# Mutating a minibinder against a Fusobacteriaceae cyclase

The target is a cyclase from Fusobacteriaceae.

Target sequence: MNLNLKTFDMPEKLREWAEKQDEHQARHVGTHIDVYNYSDLDLSLRLCRGVVVDVRGLDLIGYERVKKIEVEKGDFIIFRTGFMEKFGYGTEKYLNFKDAPFLTDEAVDSLIDRGVKFIGIDLHGIQHGKDHRKIDEYTESKGTYVIENMTNLDKISDIIQLKLEWDQKEGATAIPVEIEVFG

Starting binder: MSPEVKEKVKRILKLIKETDSLSDKVQYLAYLRSILDSEEDLKKLMKEIKKNFPDFYKEAFEN

Folding the sequences together gives this model.
Amino acid sequence: MNLNLKTFDMPEKLREWAEKQDEHQARHVGTHIDVYNYSDLDLSLRLCRGVVVDVRGLDLIGYERVKKIEVEKGDFIIFRTGFMEKFGYGTEKYLNFKDAPFLTDEAVDSLIDRGVKFIGIDLHGIQHGKDHRKIDEYTESKGTYVIENMTNLDKISDIIQLKLEWDQKEGATAIPVEIEVFG
Amino acid sequence: MSPEVKEKVKRILKLIKETDSLSDKVQYLAYLRSILDSEEDLKKLMKEIKKNFPDFYKEAFEN
Repeated sequence: MNLNLKTFDMPEKLREWAEKQDEHQARHVGTHIDVYNYSDLDLSLRLCRGVVVDVRGLDLIGYERVKKIEVEKGDFIIFRTGFMEKFGYGTEKYLNFKDAPFLTDEAVDSLIDRGVKFIGIDLHGIQHGKDHRKIDEYTESKGTYVIENMTNLDKISDIIQLKLEWDQKEGATAIPVEIEVFG
Repeated sequence: MSPEVKEKVKRILKLIKETDSLSDKVQYLAYLRSILDSEEDLKKLMKEIKKNFPDFYKEAFEN
């Protein structure tokens, strides 16, 4: 099972653009790792333990919620908001961040401090609007990478083993990623 | 184009202006392209994006 969007999961009119991600910085369409600082990802990150955290119904994912997560160094912590499974990728409701939850700065720092390598979410970002790029740049600067637009989070166990494959292109600020559950 | 689509275009262009995220801007633009039906409207949209958001356009399409 994959936790990344496939071409057939995308709206018909977006598929041509998604298939040409290598030609444009439009690589931010679909499931991707944000690397605004052009970080070169270590190959050891291709195998990791995943922890799926159910946050459906929360407006705010704060420190008090995040401290309860039993985290191991190197973990991929995945926040299930339910927006992808409820609305689908590329719809207006999925894109409308006005009601979307977000992680607070303190929650993000807590995960970084515990050695989390990836923060994943079934939204366009872990923070929104004028804060979105800043938090992605900040986490990257600490060696923790954000993965956006994850899917199938309603179909997996809370603790999973993940295999990542990515397509990094020099000069691009996004890395399309395949995320396979294998154990 | 219908009044409903014109309102959506205006609203989404405001969201493009108000975010600092290339990821958001790209995905909002992708949505706009998905709701426009004519090649003329699509060309007009892309000209408007290049004119009004030149840094976004350069980062997304000219890098």

Every structure here, and every rise, fall or standstill in binding, is computed rather than measured.

## S23Q and L29E

The starting binder is our first baseline, the design to beat. On its helix 2, S23 hydrogen-bonds to target H32, Y36 and E148, while L29 rests against target W17. Do S23Q and L29E bring a predicted gain, loss or no change?

Result: A large loss, so the baseline stands.

No reliable pose emerges. Glutamine may overfill the serine's polar niche, or glutamate may be a poor neighbor for tryptophan.

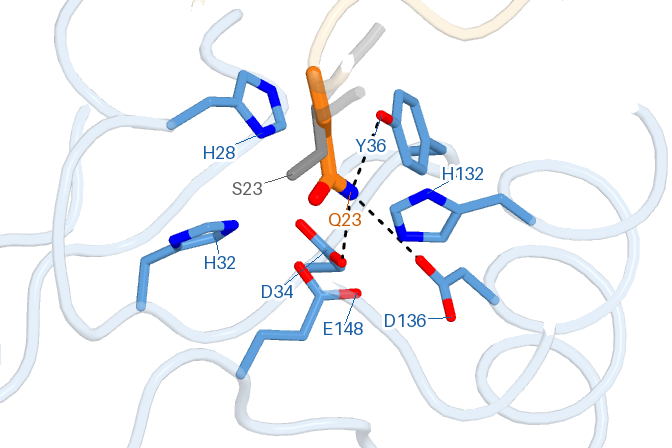
S23Q near target H28, H32, Y36 and E148, with the old side chain gray, the new one orange and target residues blue. Here and below, any dashes link polar atoms that lie close in one sampled model; the text counts only contacts that most of the models share.

## Y28F

Binder Y28, on helix 2, lies against target L95 and F97. Going by the prediction, would I regret ordering Y28F?

Result: No, predicted binding improves, and Y28F enters the baseline.

The ring keeps both partners and adds target H124. On helix 1, binder L15 gains contact with target F97 and K98, and binder E18 forms a salt bridge with K98. Shedding the hydroxyl probably suits this greasy patch, since burying a polar group is costly.

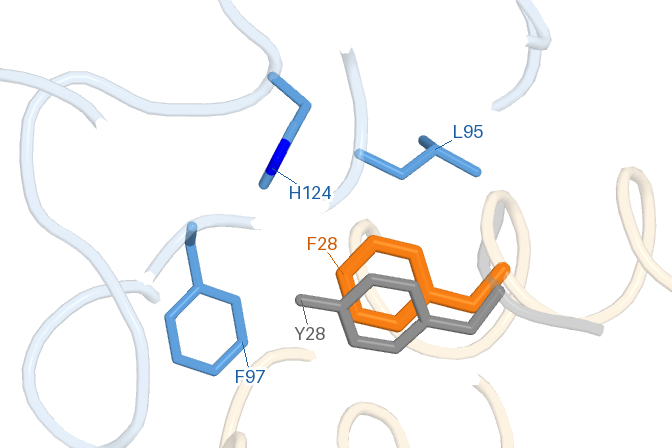
Y28F with target L95, F97 and H124.

## D24R and L36D

Binder D24, on helix 2, hydrogen-bonds to target H124 and H132. In the following loop, L36 bonds through its backbone to target K13. Do D24R and L36D strengthen predicted binding?

Result: No, it falls sharply, and both are discarded.

The model cannot place this binder with confidence. A long, positive arginine seems ill suited to the aspartate's histidine partners, though L36D may contribute.

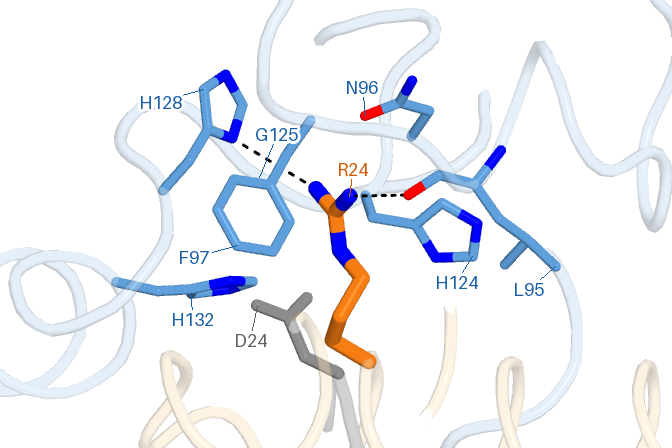
D24R near target F97, H124 and H132.

## Y31R

Binder Y31, on helix 2, covers target G90, T91, E92 and L95. Would swapping the baseline for Y31R improve predicted binding?

Result: No, it is a major setback, and tyrosine stays.

The binder docks differently, with arginine touching target L60 and F102 and bonding to the backbone of F97 and A100. The flat ring apparently helps hold the original pose in a way a flexible cation cannot, even with target E92 nearby.

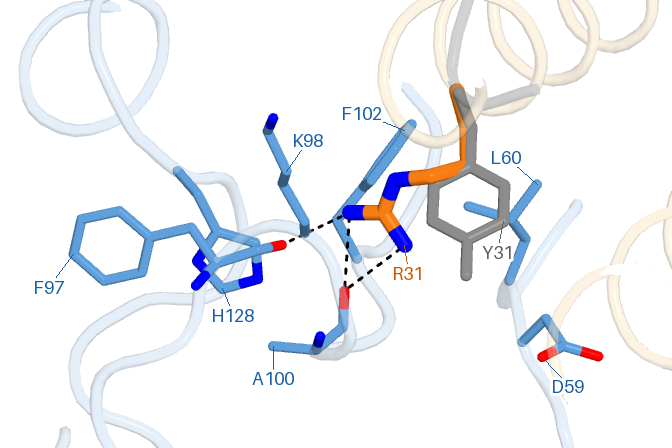
Y31R near target L60, F97, A100 and F102, with the old binder laid onto the new pose.

## V26W and S34F

On helix 2, binder V26 touches target Q25 and H28, and binder S34 touches target K13 and L14. If I drop the V26W and S34F design, do I miss a better predicted binder?

Result: No, drop it; predicted binding declines steeply.

Tryptophan spreads onto target W17, A26 and V29, while phenylalanine meets target P11 instead of the serine's partners. Binder L15, T19 and D20 all lose contacts. Either bulky ring could be levering the binder out of position.

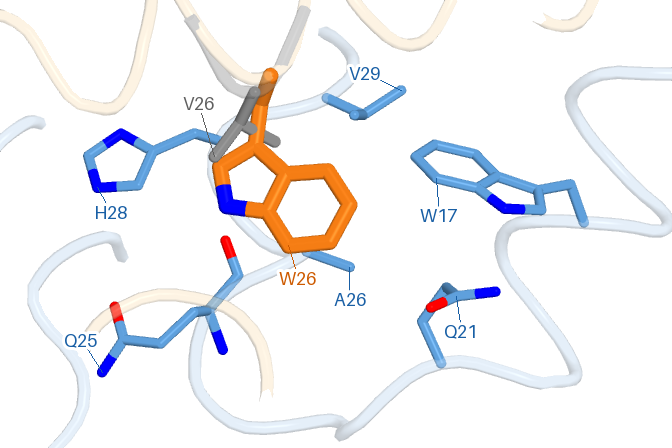
V26W with target W17, Q25, A26, H28 and V29.

## A30L

Binder A30, on helix 2, sits against target W17. Is A30L a predicted gain, loss or no change?

Result: A heavy loss, so alanine remains.

Leucine also reaches target L14 and V29, but binder L15 and E18 let go of target K98, and binder T19 leaves target F97. A small side chain here probably lets the helix sit close, so extra local contact comes at a price elsewhere.

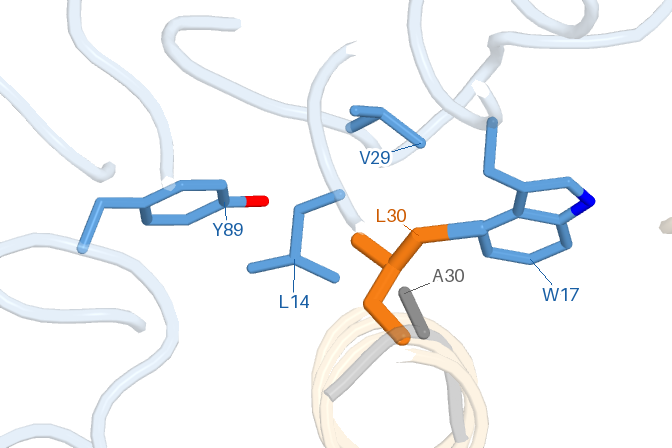
A30L with target L14, W17 and V29.

## R11N

Binder R11, on helix 1, forms a salt bridge with target E92. Is R11N an order I'd regret, judging by predicted binding?

Result: Not really; it is about the same, and the baseline keeps arginine.

Asparagine only grazes E92, while binder L15 picks up target N96 and binder K17 bonds through its backbone to target K130. Either the salt bridge is worth little or these additions offset it.

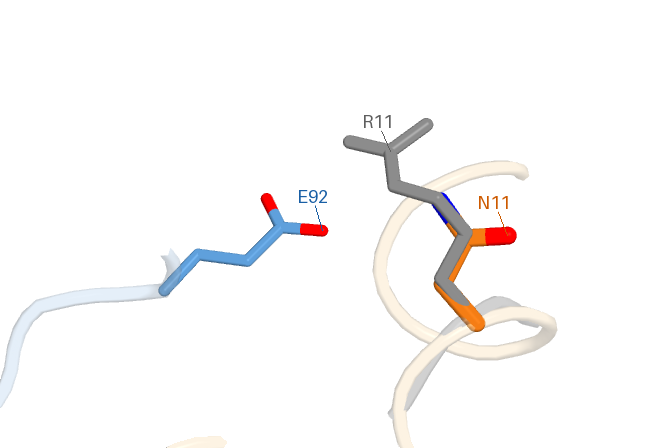
R11N with target E92.

## L22N and R33F

On helix 2, binder L22 nestles against target Q25, H28 and Y36, and binder R33 lies on target W17. Do L22N and R33F make a better predicted binder?

Result: No, a much worse one, and neither is kept.

Asparagine makes only glancing contact, and phenylalanine trades W17 for target P11 and L14. Binder V26 also loses target H28. Lost packing is a plausible cause, but it could stem from either mutation.

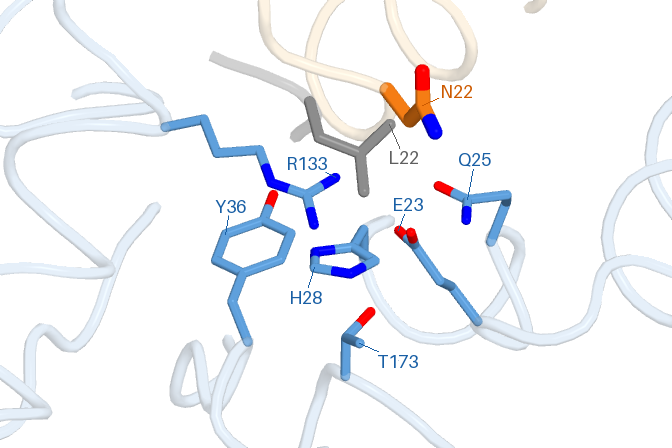
L22N near target Q25, H28, Y36 and R133.

## S21Y and E59D

Binder S21, in the loop before helix 2, hydrogen-bonds to target H132. E59, on helix 4, forms a salt bridge with target R133. Would switching to S21Y and E59D improve the predicted hit?

Result: No, it is a big step back, and the baseline holds.

There is no dependable pose to inspect. Tyrosine may crowd the loop, and the shorter aspartate may fall short of R133.

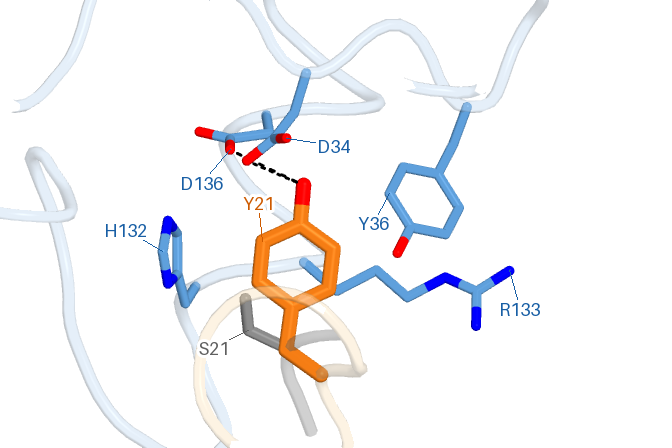
S21Y near target Y36, H132 and R133.

## D20F

Binder D20, in the same loop, lies against target K130 and R133 and hydrogen-bonds to the backbone of G129, H132 and R133. Would leaving D20F off the panel mean missing a better predicted binder?

Result: No, leave it off; predicted binding drops sharply.

The model finds no convincing arrangement. Aspartate can accept hydrogen bonds from backbone NH groups and phenylalanine's ring cannot replace them, so the loop likely loses an anchor.

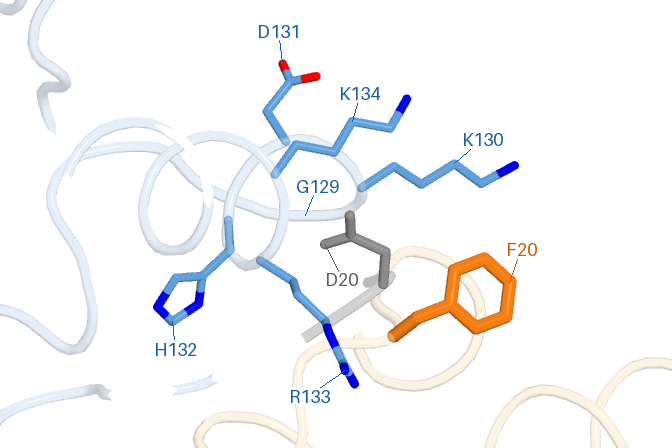
D20F near target G129, K130, H132 and R133.

## E59K

Binder E59, on helix 4, pairs with the positive charge of target R133. Does E59K give a gain, loss or no change in predicted binding?

Result: A large loss, so glutamate stays.

Lysine rests on target Q25 instead, and the binder's contacts with target K98 disappear. Replacing an attractive charge with a repulsive one probably releases a tether and shifts the interface.

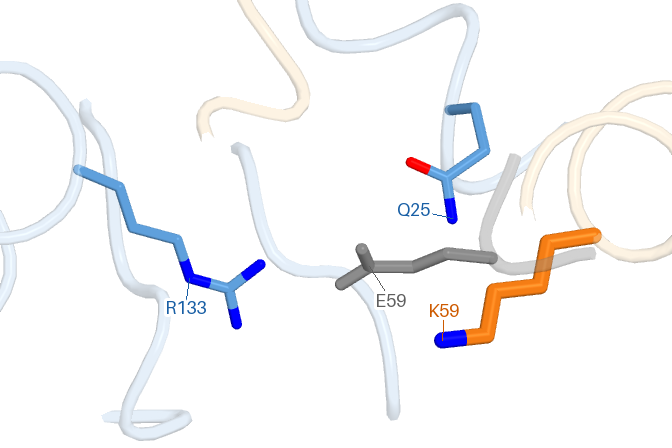
E59K with target Q25 and R133.

## S21T

Binder S21 packs against target H132 from the loop and hydrogen-bonds to it. Would the predictions make me regret ordering S21T?

Result: Probably; predicted binding gets much worse, and serine is retained.

Threonine keeps the bond and also touches target R133, but its neighbors suffer. Binder D20 loses its bond to the H132 backbone, L22 its packing on target Y36, and S23 its bond to target H28. Even an extra methyl seems too much for this loop.

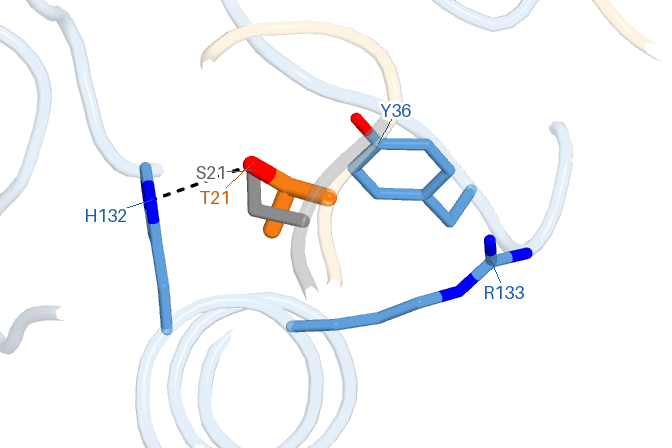
S21T with target Y36, H132 and R133.

## E59I and A60I

On helix 4, binder E59 holds target R133, while A60 only brushes target H24 and Q25. Do E59I and A60I raise predicted binding?

Result: No, they lower it greatly, and neither carries forward.

Both isoleucines merely skim the target. The salt bridge goes, as do the contacts with target K98. The resemblance to E59K suggests the missing acid matters, though A60I is not tested alone.

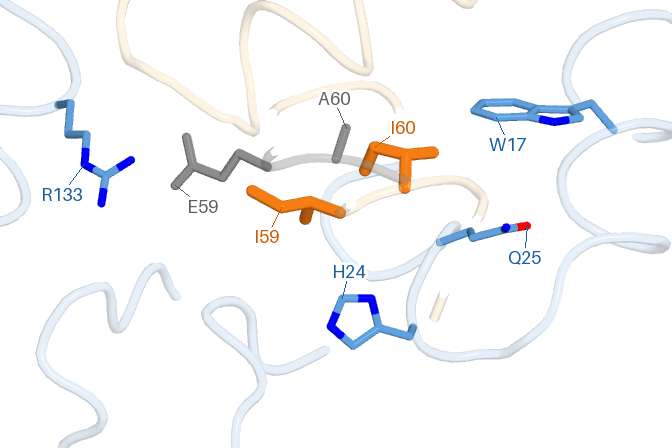
E59I and A60I near target W17, H24, Q25 and R133.

## F28I and E59D

Binder F28, on helix 2, contacts target L95, F97 and H124, and E59, on helix 4, reaches target R133. Would F28I with E59D be a predicted upgrade on the baseline?

Result: No, a severe setback, so the baseline is unchanged.

Isoleucine retains only L95, and aspartate finds no lasting partner. Hydrophobicity without a ring may be insufficient, as may charge without reach; this design cannot separate the two.

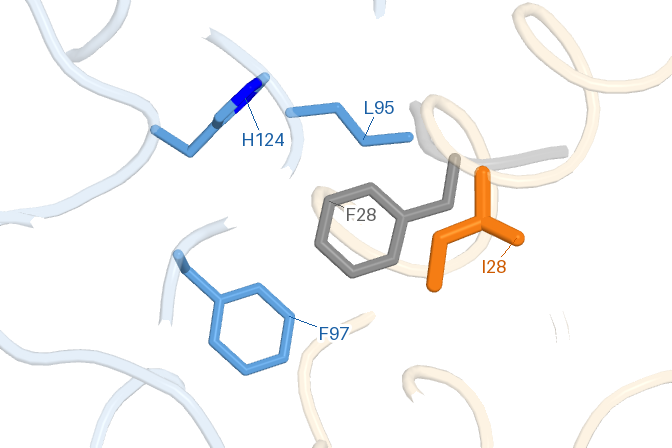
F28I with target L95, F97 and H124.

## D24T

Binder D24, on helix 2, has hydrogen bonds to target H124 and H132. If I skip D24T, am I passing up a better predicted binder?

Result: No, skip it; predicted binding declines.

Threonine keeps both bonds and touches target F97, but binder F28 loses target H124 and binder Y31 loses target G90. Aspartate's charge or shape may matter beyond the hydrogen bonds alone.

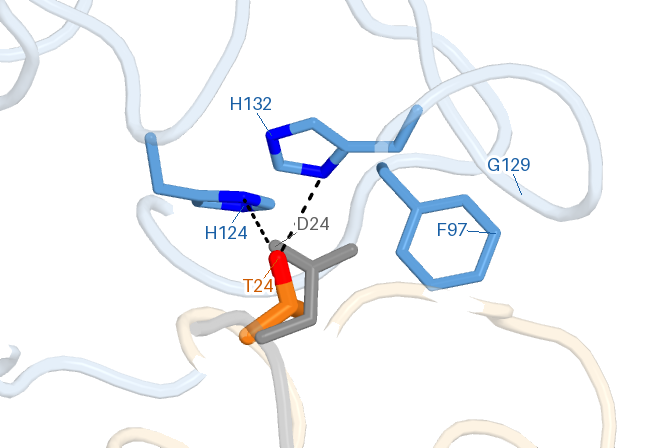
D24T with target F97, H124 and H132.

## R33Q and K44E

Binder R33, on helix 2, leans on target W17, while K44, on helix 3, has no consistent contact with the target. Are R33Q and K44E a predicted gain, loss or no change?

Result: A gain, and both join the baseline.

Glutamine still leans on W17, and glutamate stays clear of the target. Binder K17 gains a backbone bond to target K130, while binder S23 loses its bond to target E148. These contacts do not clearly explain the gain. Both mutations make the binder more negative, which might suit target lysines such as K13.

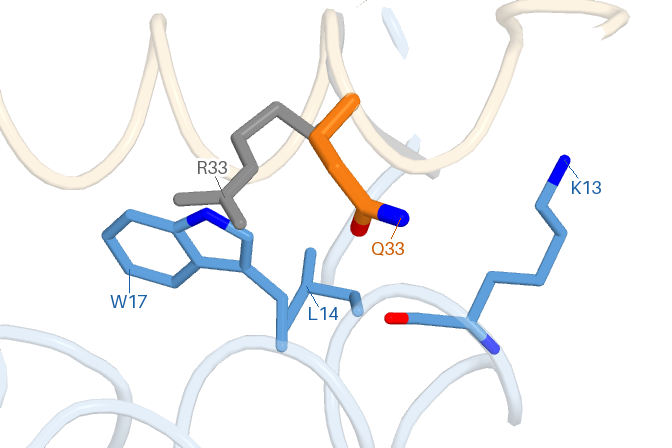
R33Q with target K13, L14 and W17.

## K17D and V26I

Binder K17, on helix 1, bonds through its backbone to target K130. V26, on helix 2, touches target W17, Q25 and H28. On predicted binding, would I be sorry I ordered K17D with V26I?

Result: No, it improves, and the pair becomes part of the baseline.

Aspartate preserves the backbone bond, and isoleucine keeps Q25 and H28. Hydrogen bonds form from binder L22, S23 and A60 to target Y36, D34 and Q25, respectively, although binder S21 loses its bond to target H132. An acid may be more welcome near K130, or isoleucine may fit more snugly; neither can take sole credit.

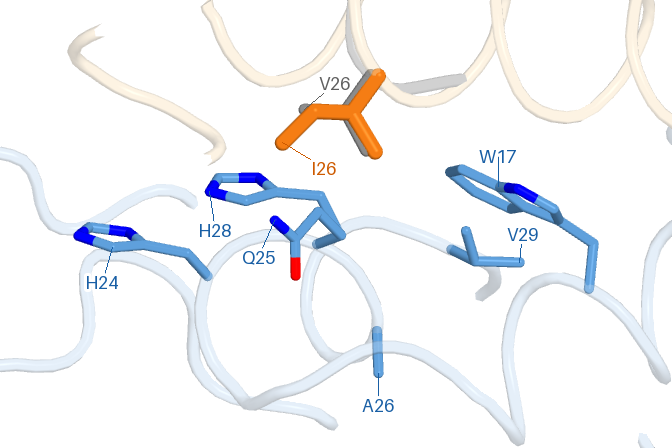
V26I with target W17, Q25 and H28.

## L22I

Binder L22, on helix 2, packs against target Y36 and bonds to it through the backbone. Does L22I help predicted binding?

Result: No, it weakens, and leucine stays.

Isoleucine makes only faint contact with Y36, and binder D37 loses its salt bridge to target K13. The two side chains are isomers, so the likely problem is shape: isoleucine branches closer to the backbone.

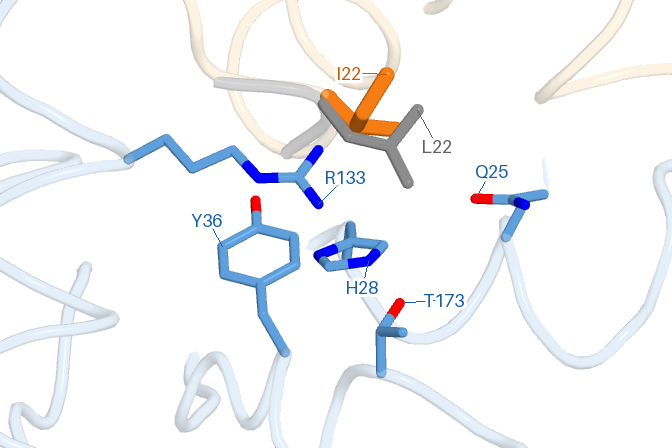
L22I with target Q25, Y36 and R133.

## The best design

The best design carries K17D, V26I, Y28F, R33Q and K44E. It has a confidently modelled interface and is predicted to bind far better than the starting binder.

Final sequence: MSPEVKEKVKRILKLIDETDSLSDKIQFLAYLQSILDSEEDLKELMKEIKKNFPDFYKEAFEN

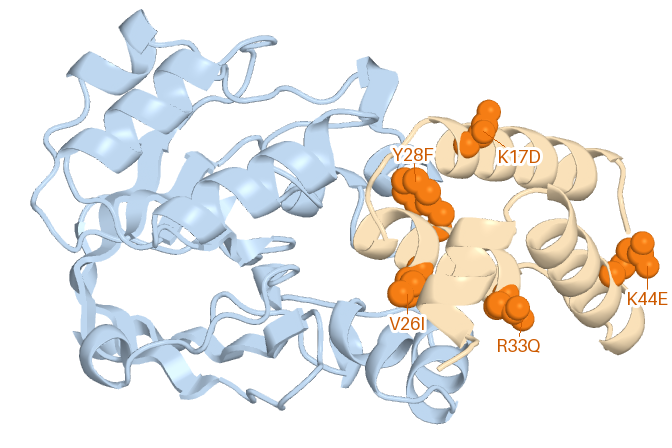
The whole final complex, with the target pale blue, the binder pale orange and side chains that differ from the start as orange spheres.

## What this target wants

The predictions favor an interface carried by helix 2 and the loop before it. Its polar part calls for compact side chains: binder D20 against the target backbone around H132 and R133, an unbranched serine at 21, and D24 bonding to target H124 and H132. Binder S23 bonds to target H28, H32 and D34, though its importance is never tested alone.

For packing, the predictions favor phenylalanine at binder position 28 against target L95, F97 and H124, tyrosine at 31 across target G90 to L95, leucine at 22 on target Y36, and a small alanine at 30 against target W17. Isoleucine at 26 and glutamine at 33 fit too, although each arrives with a second mutation.

Among the binder's charges, glutamate at 59 is favored for reaching target R133, while the salt bridge from position 11 appears dispensable. Both successful double mutations replace positive residues with neutral or acidic ones, a suggestive trend only.

The predictions argue against added bulk at binder positions 20, 21 and 30, a positive charge at 31 or 59, and assuming that similar side chains are interchangeable. Here, a new local contact is a poor trade when it unsettles the rest of the interface.